The surface that this 90-residue minibinder covers on its target, an SRPBCC family protein from Actinomycetota, combines a largely hydrophobic helical stretch, bordered by arginines, with nearby strand and loop residues. All structures and binding effects described here, however plausible, are computed rather than measured.

The target sequence is MSRITVSIDIDAPRQRVWDEIAVLESHVEWMADAERIDFLTESRSGVGTRMEVLTVVGPLKTTDVMEFTAWDPPERMAIRHQGIVTGVGEFRLTELDGARTRFTWDEELTFPWHLGGAVTATFAAPVLRRIWMRNLKKLRARF

The starting binder is SLEELERIYEEFGEPTRRAAERLKEVAPGEELLPDLEAFANLDYDYEYDEDDPDPDEPFYDVVEDFFLYYVYFAQVLYDYEQEEKKKAQQ

Folding the sequences together gives this model.
Amino acid sequence: MSRITVSIDIDAPRQRVWDEIAVLESHVEWMADAERIDFLTESRSGVGTRMEVLTVVGPLKTTDVMEFTAWDPPERMAIRHQGIVTGVGEFRLTELDGARTRFTWDEELTFPWHLGGAVTATFAAPVLRRIWMRNLKKLRARF
Amino acid sequence: SLEELERIYEEFGEPTRRAAERLKEVAPGEELLPDLEAFANLDYDYEYDEDDPDPDEPFYDVVEDFFLYYVYFAQVLYDYEQEEKKKAQQ
């Protein structure tokens, strides 16, 4: 299991940032590795919303199933996901002041034994931090 | 950090090469050839750009790609082995 946390400060009020990330379909616009999102439920937001995400990172192409386990506007959403790796993830929004927001992306990942398990999970962290930080910079640029 | 990425490069180099060689032996078809050629041509010898805000960024990109090829080849090999087990059980 590897825990990865990245954050970025956005020059926008928390509600404005929430309104952007709450439109789950728009995640493909700033997450370079999220190629396609297909909803498995009628709902498009909130706890219990499930979606299939086609993830493409370099040569790696995989489909993950994600289910939202928390939805606390305007500050928090969380998922459980399964695919090549399994884990839980969370987006948190913290007010820095009335005009700025800290976006935190926190994940716990478990790598299967055939991918090296805990050893691979340990070395995945700096790689994934780089990839996710690039995504967060794209998100920030939308404000 | 750079130190962590250098450790990844050193730790996964030989296992990645072994996975790629194994895939060459058992590849299910031509679908994997472009990926195997891309990995074989992965170039550590990147162009340094002094005007780049992070001049070590090309090195980080190579290490990142190397790690991603490891995960990719390991998963493809695993999937192939699972398919072979399934056929053997029929």

Binder helix 3 supplies most of the starting interface, reaching from target R130 to target H114, while helix 1 lies against target F123 and P126. Each design mutates the best binder so far, called the reference, and is compared with it.

The first design, F67Y, adds a hydroxyl to a helix 3 ring that rests on target T120, A124 and V127. The predicted consequence is weakened binding. No reliable pose emerges, but a hydroxyl may be costly to bury in such nonpolar surroundings.

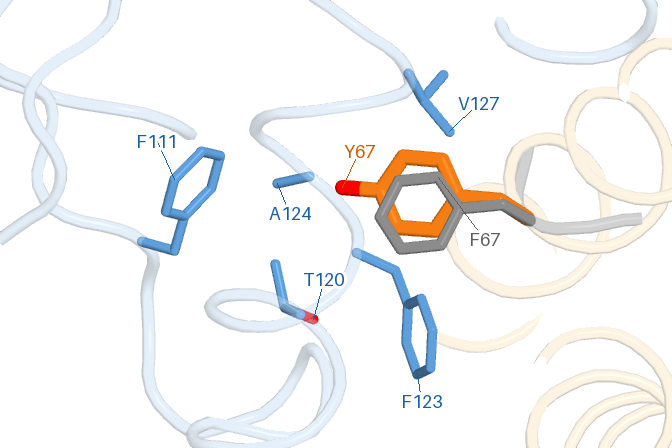
F67Y beside target T120, A124 and V127, with the old side chain gray, the new one orange and target residues blue. These views use one predicted model apiece and draw its polar contacts as dashes; the text goes by what most predictions agree on, which may be fewer bonds.

V71Y replaces a helix 3 valine that contacts target L60 and L115. For this variant, binding is expected to deteriorate. The binder cannot be placed with confidence; tyrosine is plausibly too large for the space.

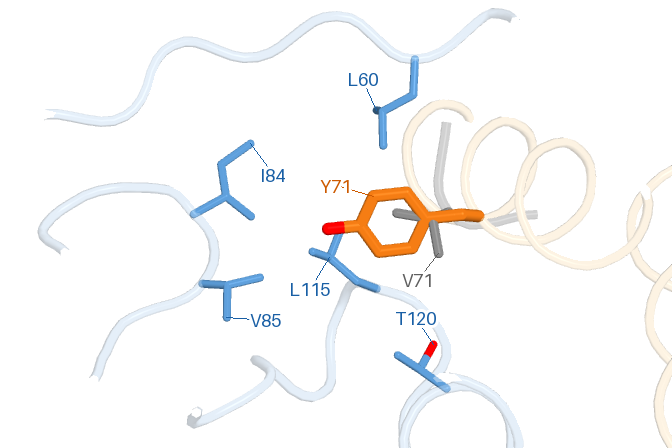
V71Y with target L60, I84 and L115.

E11F+L68F+A74R alters helix 1, where E11 touches target F123, and helix 3, where L68 meets target V57 and A74 grazes target H114 and L115. The binder is predicted to outperform the reference, and replaces it. In a shifted pose, F11 covers target V119, T120 and F123, F68 spans target V57 and I131, and R74 hydrogen-bonds to the target H114 backbone. Binder Y70 gains a hydrogen bond to target T120, while binder D61 loses its salt bridge to target R130. Broader packing and added hydrogen bonds probably help, although no single mutation can be credited.

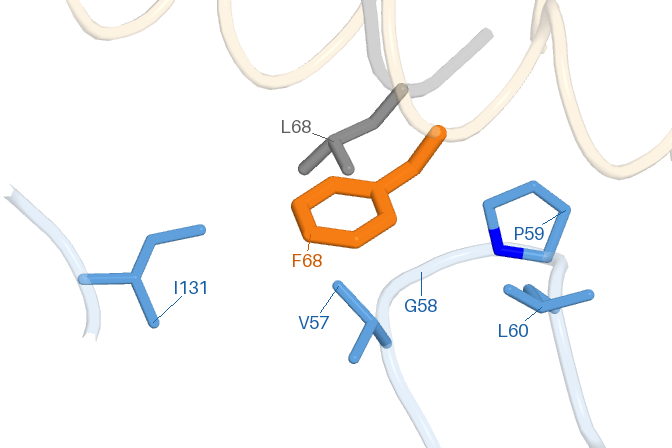
L68F with target V57, P59 and I131.

R74Y exchanges the arginine that now bonds to the target H114 backbone. The computed consequence is greatly weakened binding. No dependable pose is found, and a rigid ring presumably cannot reproduce the reach of this flexible hydrogen-bond donor.

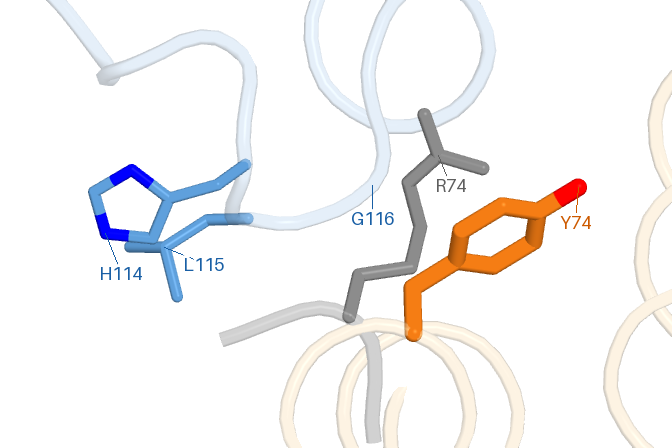
R74Y with target H114, L115 and G116.

E57N removes a helix 3 charge paired with target R130. Predicted binding persists essentially unchanged, and the reference stands. N57 makes no lasting contact, but target R130 engages binder D61 and the backbone of binder P55, which may compensate.

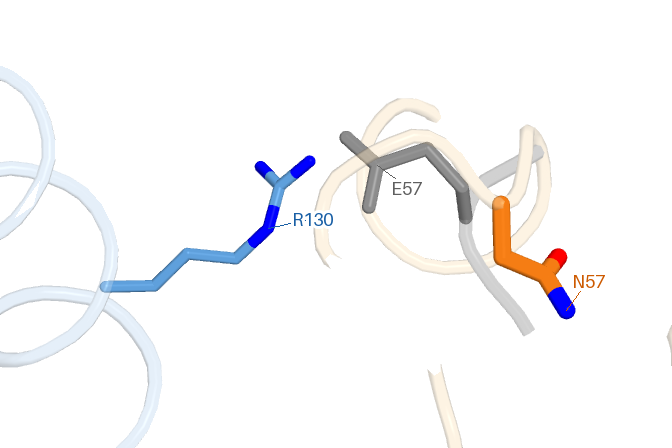
E57N with target R130.

I8V shortens a helix 1 side chain lying against target F123 and P126. The modelled binder underperforms the reference. Valine loses both contacts, apparently lacking the reach, although binder D61 again pairs with target R130.

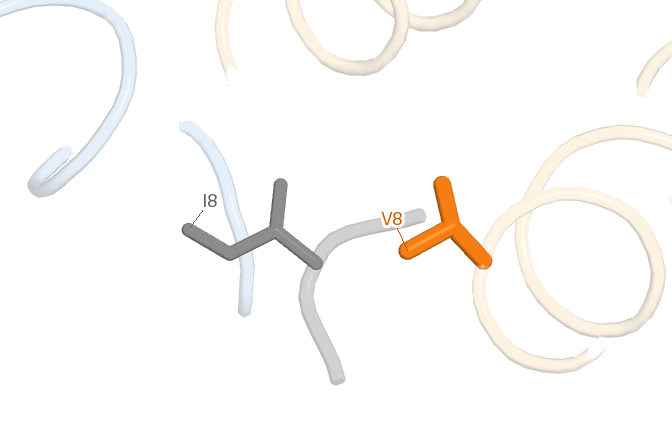
I8V, with the old binder overlaid on the new pose and no target residue close enough to draw.

D56E lengthens a helix 3 acid that has no stable target contact. The predicted consequence is strengthened binding, and the mutation is kept. E56 also stays clear of the target, while the bridge from binder D61 to target R130 returns. That bridge also appears in the previous two designs, so it hardly explains the gain alone.

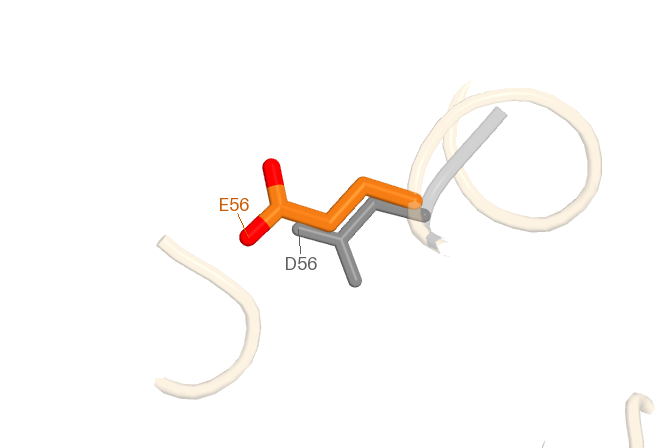
D56E, with no target residue close enough to draw.

Y44E puts an acid in place of a helix 2 tyrosine without persistent target contact. Binding is expected to improve, and this design becomes the reference. E44 likewise makes no lasting contact; binder V71 gains target I84, and binder F67 loses target L128. These small changes leave the cause unclear.

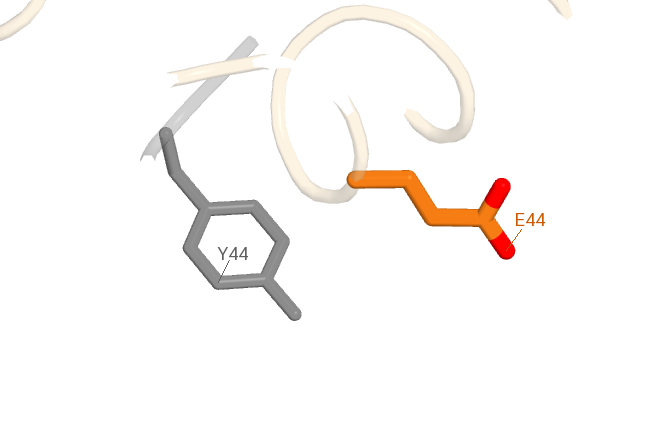
Y44E, with the old binder overlaid on the new pose and no target residue in range.

V71L enlarges the valine now seated against target L60 and I84. The binder is predicted to fall far below the reference. L71 keeps target L60 but trades I84 for F111 and L115. Together with V71Y, this suggests that the site suits a compact, β-branched side chain, even when a larger one finds new neighbors.

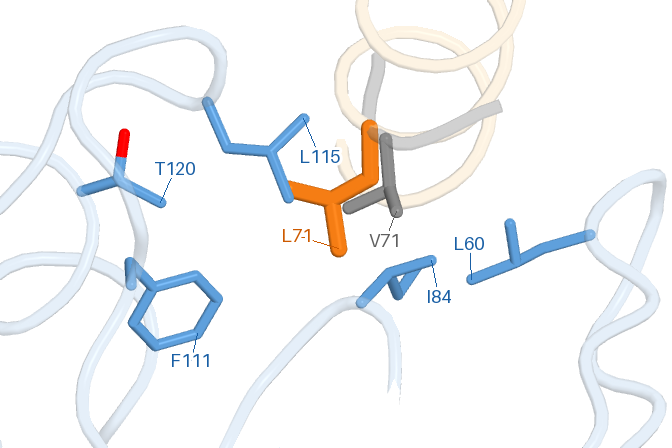
V71L with target L60, I84, F111 and L115.

Y60F removes the hydroxyl from a helix 3 ring that leans on target R130. The computed consequence is preserved binding, and the reference is retained. F60 touches target P126 and V127 as well as R130, so the hydroxyl seems dispensable, although the wider contact brings no evident advantage.

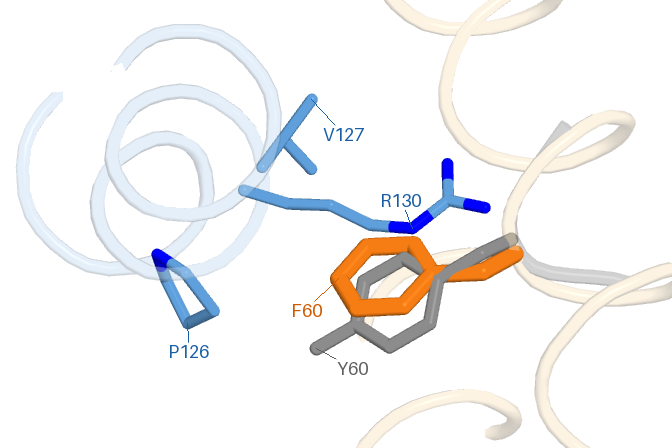
Y60F with target P126, V127 and R130.

D35K reverses a helix 2 charge that only brushes target P59. For this variant, predicted binding deteriorates sharply. K35 finds no stable partner and the pose moves, bringing binder F39 onto target F123, P126 and V127, while binder I8 leaves target P126 and binder F11 leaves target V119 and T120. The aspartate may help maintain the arrangement that seats helix 1.

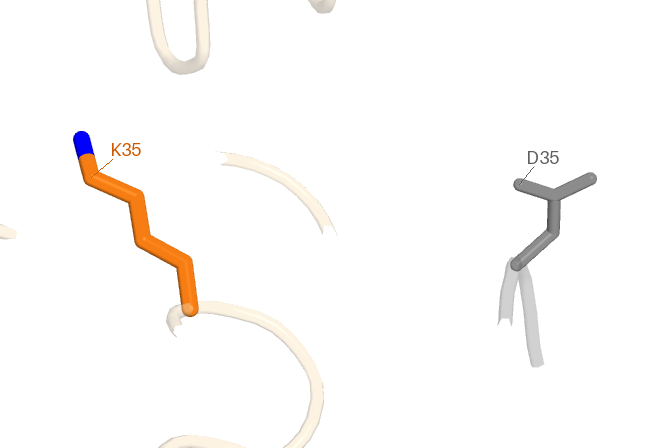
D35K, with the old binder overlaid on the new pose and no target residue in range.

F66D replaces a helix 3 phenylalanine that does not steadily touch the target. The modelled binder underperforms the reference by a wide margin. D66 is no more engaged, and a new contact between binder F67 and target V127 does not explain the loss. F66 may support the binder's own core, where a charge would be destabilizing.

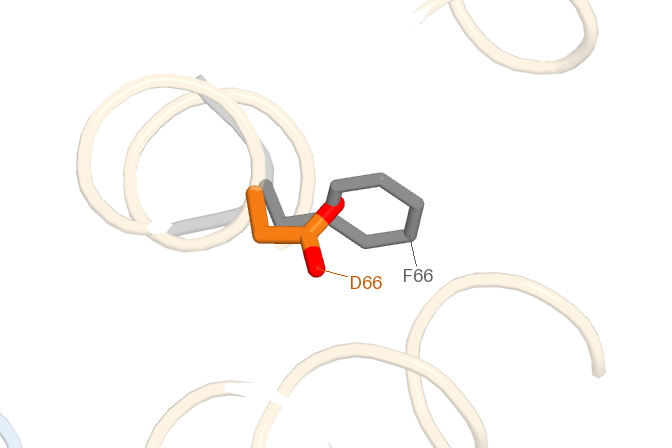
F66D, with no target residue close enough to draw.

D35K+A40Y+Y60F changes the aspartate near target P59, a helix 2 alanine with no lasting target contact, and the tyrosine on target R130. The predicted consequence is much weaker binding, without a trustworthy pose. Given the single mutations, D35K is a likelier cause than Y60F, while the effect of A40Y is unresolved.

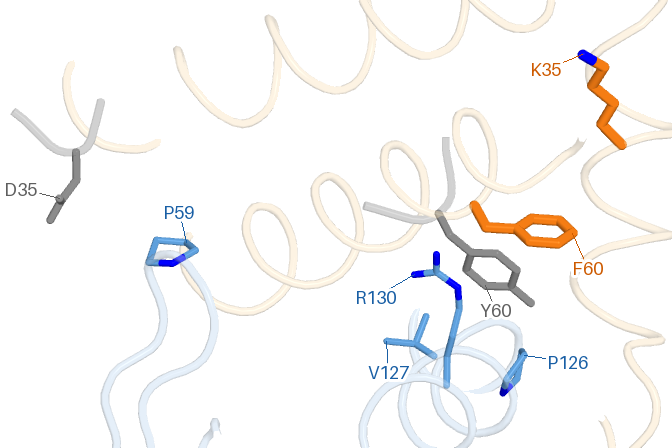
Y60F and D35K with target P59, P126, V127 and R130.

Q75L replaces a helix 3 glutamine that lies against target I84 and H114 and hydrogen-bonds to the latter. Binding is expected to deteriorate severely. The pose is uncertain, but leucine's side chain cannot form that hydrogen bond, which suggests that the amide matters.

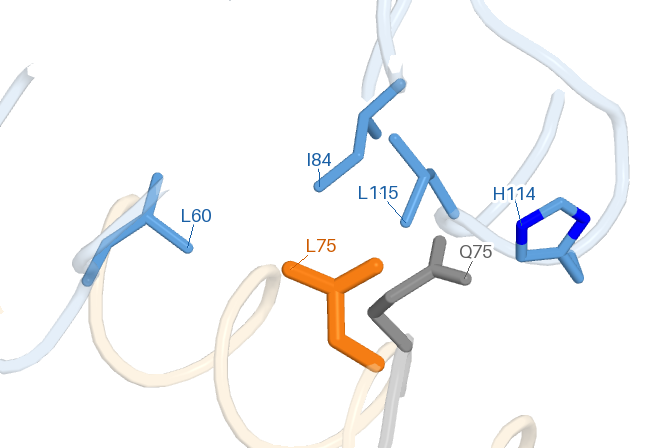
Q75L with target I84, H114 and L115.

E4Q+D35S+Y69F affects all three helices: E4 contacts target P126, while D35 skims target P59 and Y69 rests on it. The binder is predicted to perform far worse than the reference. With no reliable pose, the loss of two negative charges cannot be separated from that of the hydroxyl.

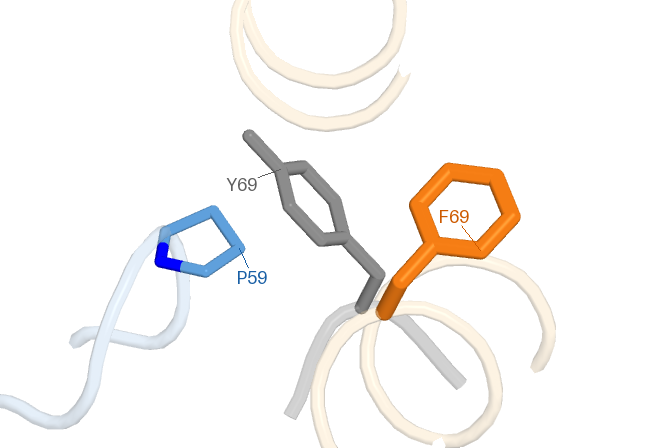
Y69F with target P59.

I8T+Y60H+E64L changes the residues on target P126 and R130, along with a helix 3 glutamate that lies across target V127 and I131 and forms salt bridges with target R130 and R134. The computed consequence is weakened binding. T8 touches target F123 and hydrogen-bonds to its backbone, and H60 stays on target R130. L64 keeps the packing but loses both bridges, and binder D61 switches from target R130 to R134. Lost charge pairing is a plausible cause, though it is not isolated.

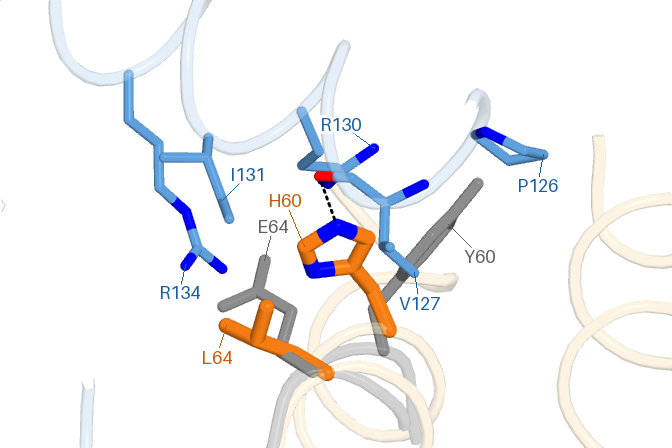
E64L and Y60H with target V127, R130, I131 and R134.

R7Y replaces a helix 1 arginine in glancing contact with target F123. For this variant, predicted binding deteriorates greatly. Y7 remains just as peripheral, and although binder F67 and F68 gain contacts, binder I8, F11 and F12 lose target P126, T120 and A124, respectively. Helix 1 appears less well seated.

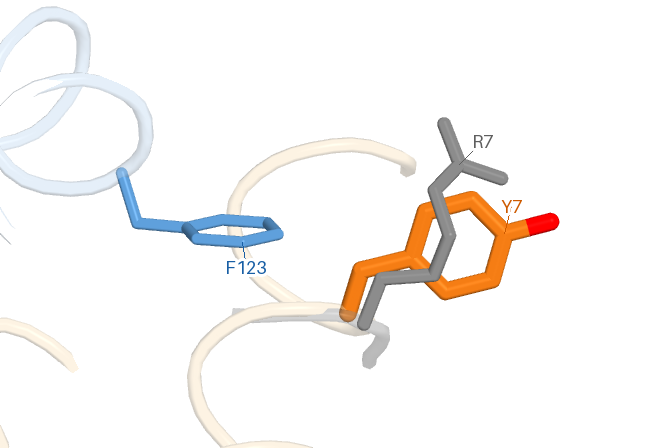
R7Y with target F123.

G29T+D45G+Y60F alters two loop residues without stable target contacts and the tyrosine on target R130. The binder is predicted to outperform the reference, and all three mutations are kept. T29 and G45 remain unengaged, F60 covers target P126, V127 and R130, and binder F67 gains target V127. Because Y60F alone gives these contacts without a gain, the loop changes probably contribute, perhaps through the binder's conformation.

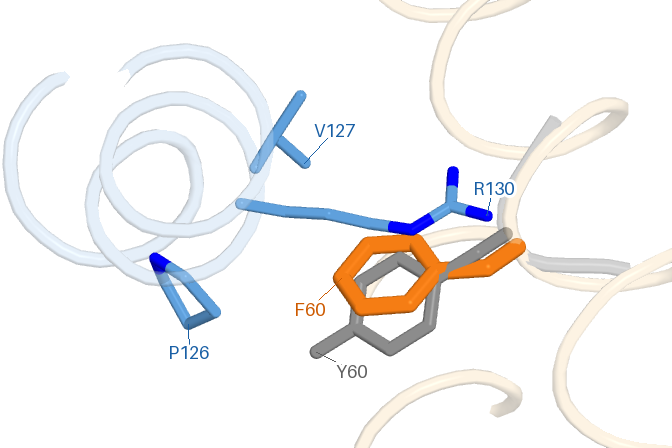
Y60F in the triple mutant, with target P126, V127 and R130.

This last design is the best overall, carrying E11F+G29T+Y44E+D45G+D56E+Y60F+L68F+A74R. Its interface is confidently modelled, and it is predicted to bind far better than the starting binder.

Its sequence is SLEELERIYEFFGEPTRRAAERLKEVAPTEELLPDLEAFANLDEGYEYDEDDPDPEEPFFDVVEDFFFYYVYFRQVLYDYEQEEKKKAQQ

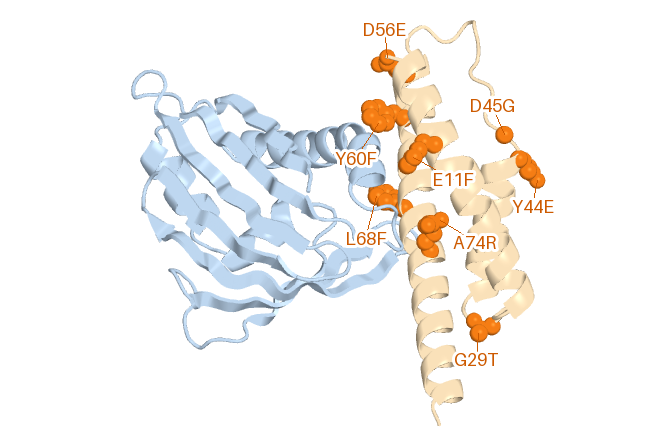
The final complex, with the target pale blue, the binder pale orange and side chains that differ from the start as orange spheres.

For this target, the predictions favor a closely fitted hydrophobic center with polar contacts at either end. On binder helix 1, I8, F11 and F12 cover the target surface from V119 to P126. On helix 3, phenylalanines 67 and 68 and a compact valine at 71 form the center, with an aromatic ring at 60 against target R130 and tyrosines 69 and 72 against target P59. At one end, binder E57, D61 and E64 meet the target arginines, although E57 appears replaceable. At the other, binder Y70, R74 and Q75 supply hydrogen bonds to target H114 and L115.

The predictions disfavor added bulk at binder position 71, a hydroxyl at 67, a shorter side chain at 8, tyrosine at 74 and leucine at 75. They also argue against treating positions with little target contact as free to vary: R7Y, D35K and F66D are all strongly disfavored, whereas glutamates at 44 and 56 are favored for reasons the contacts do not reveal.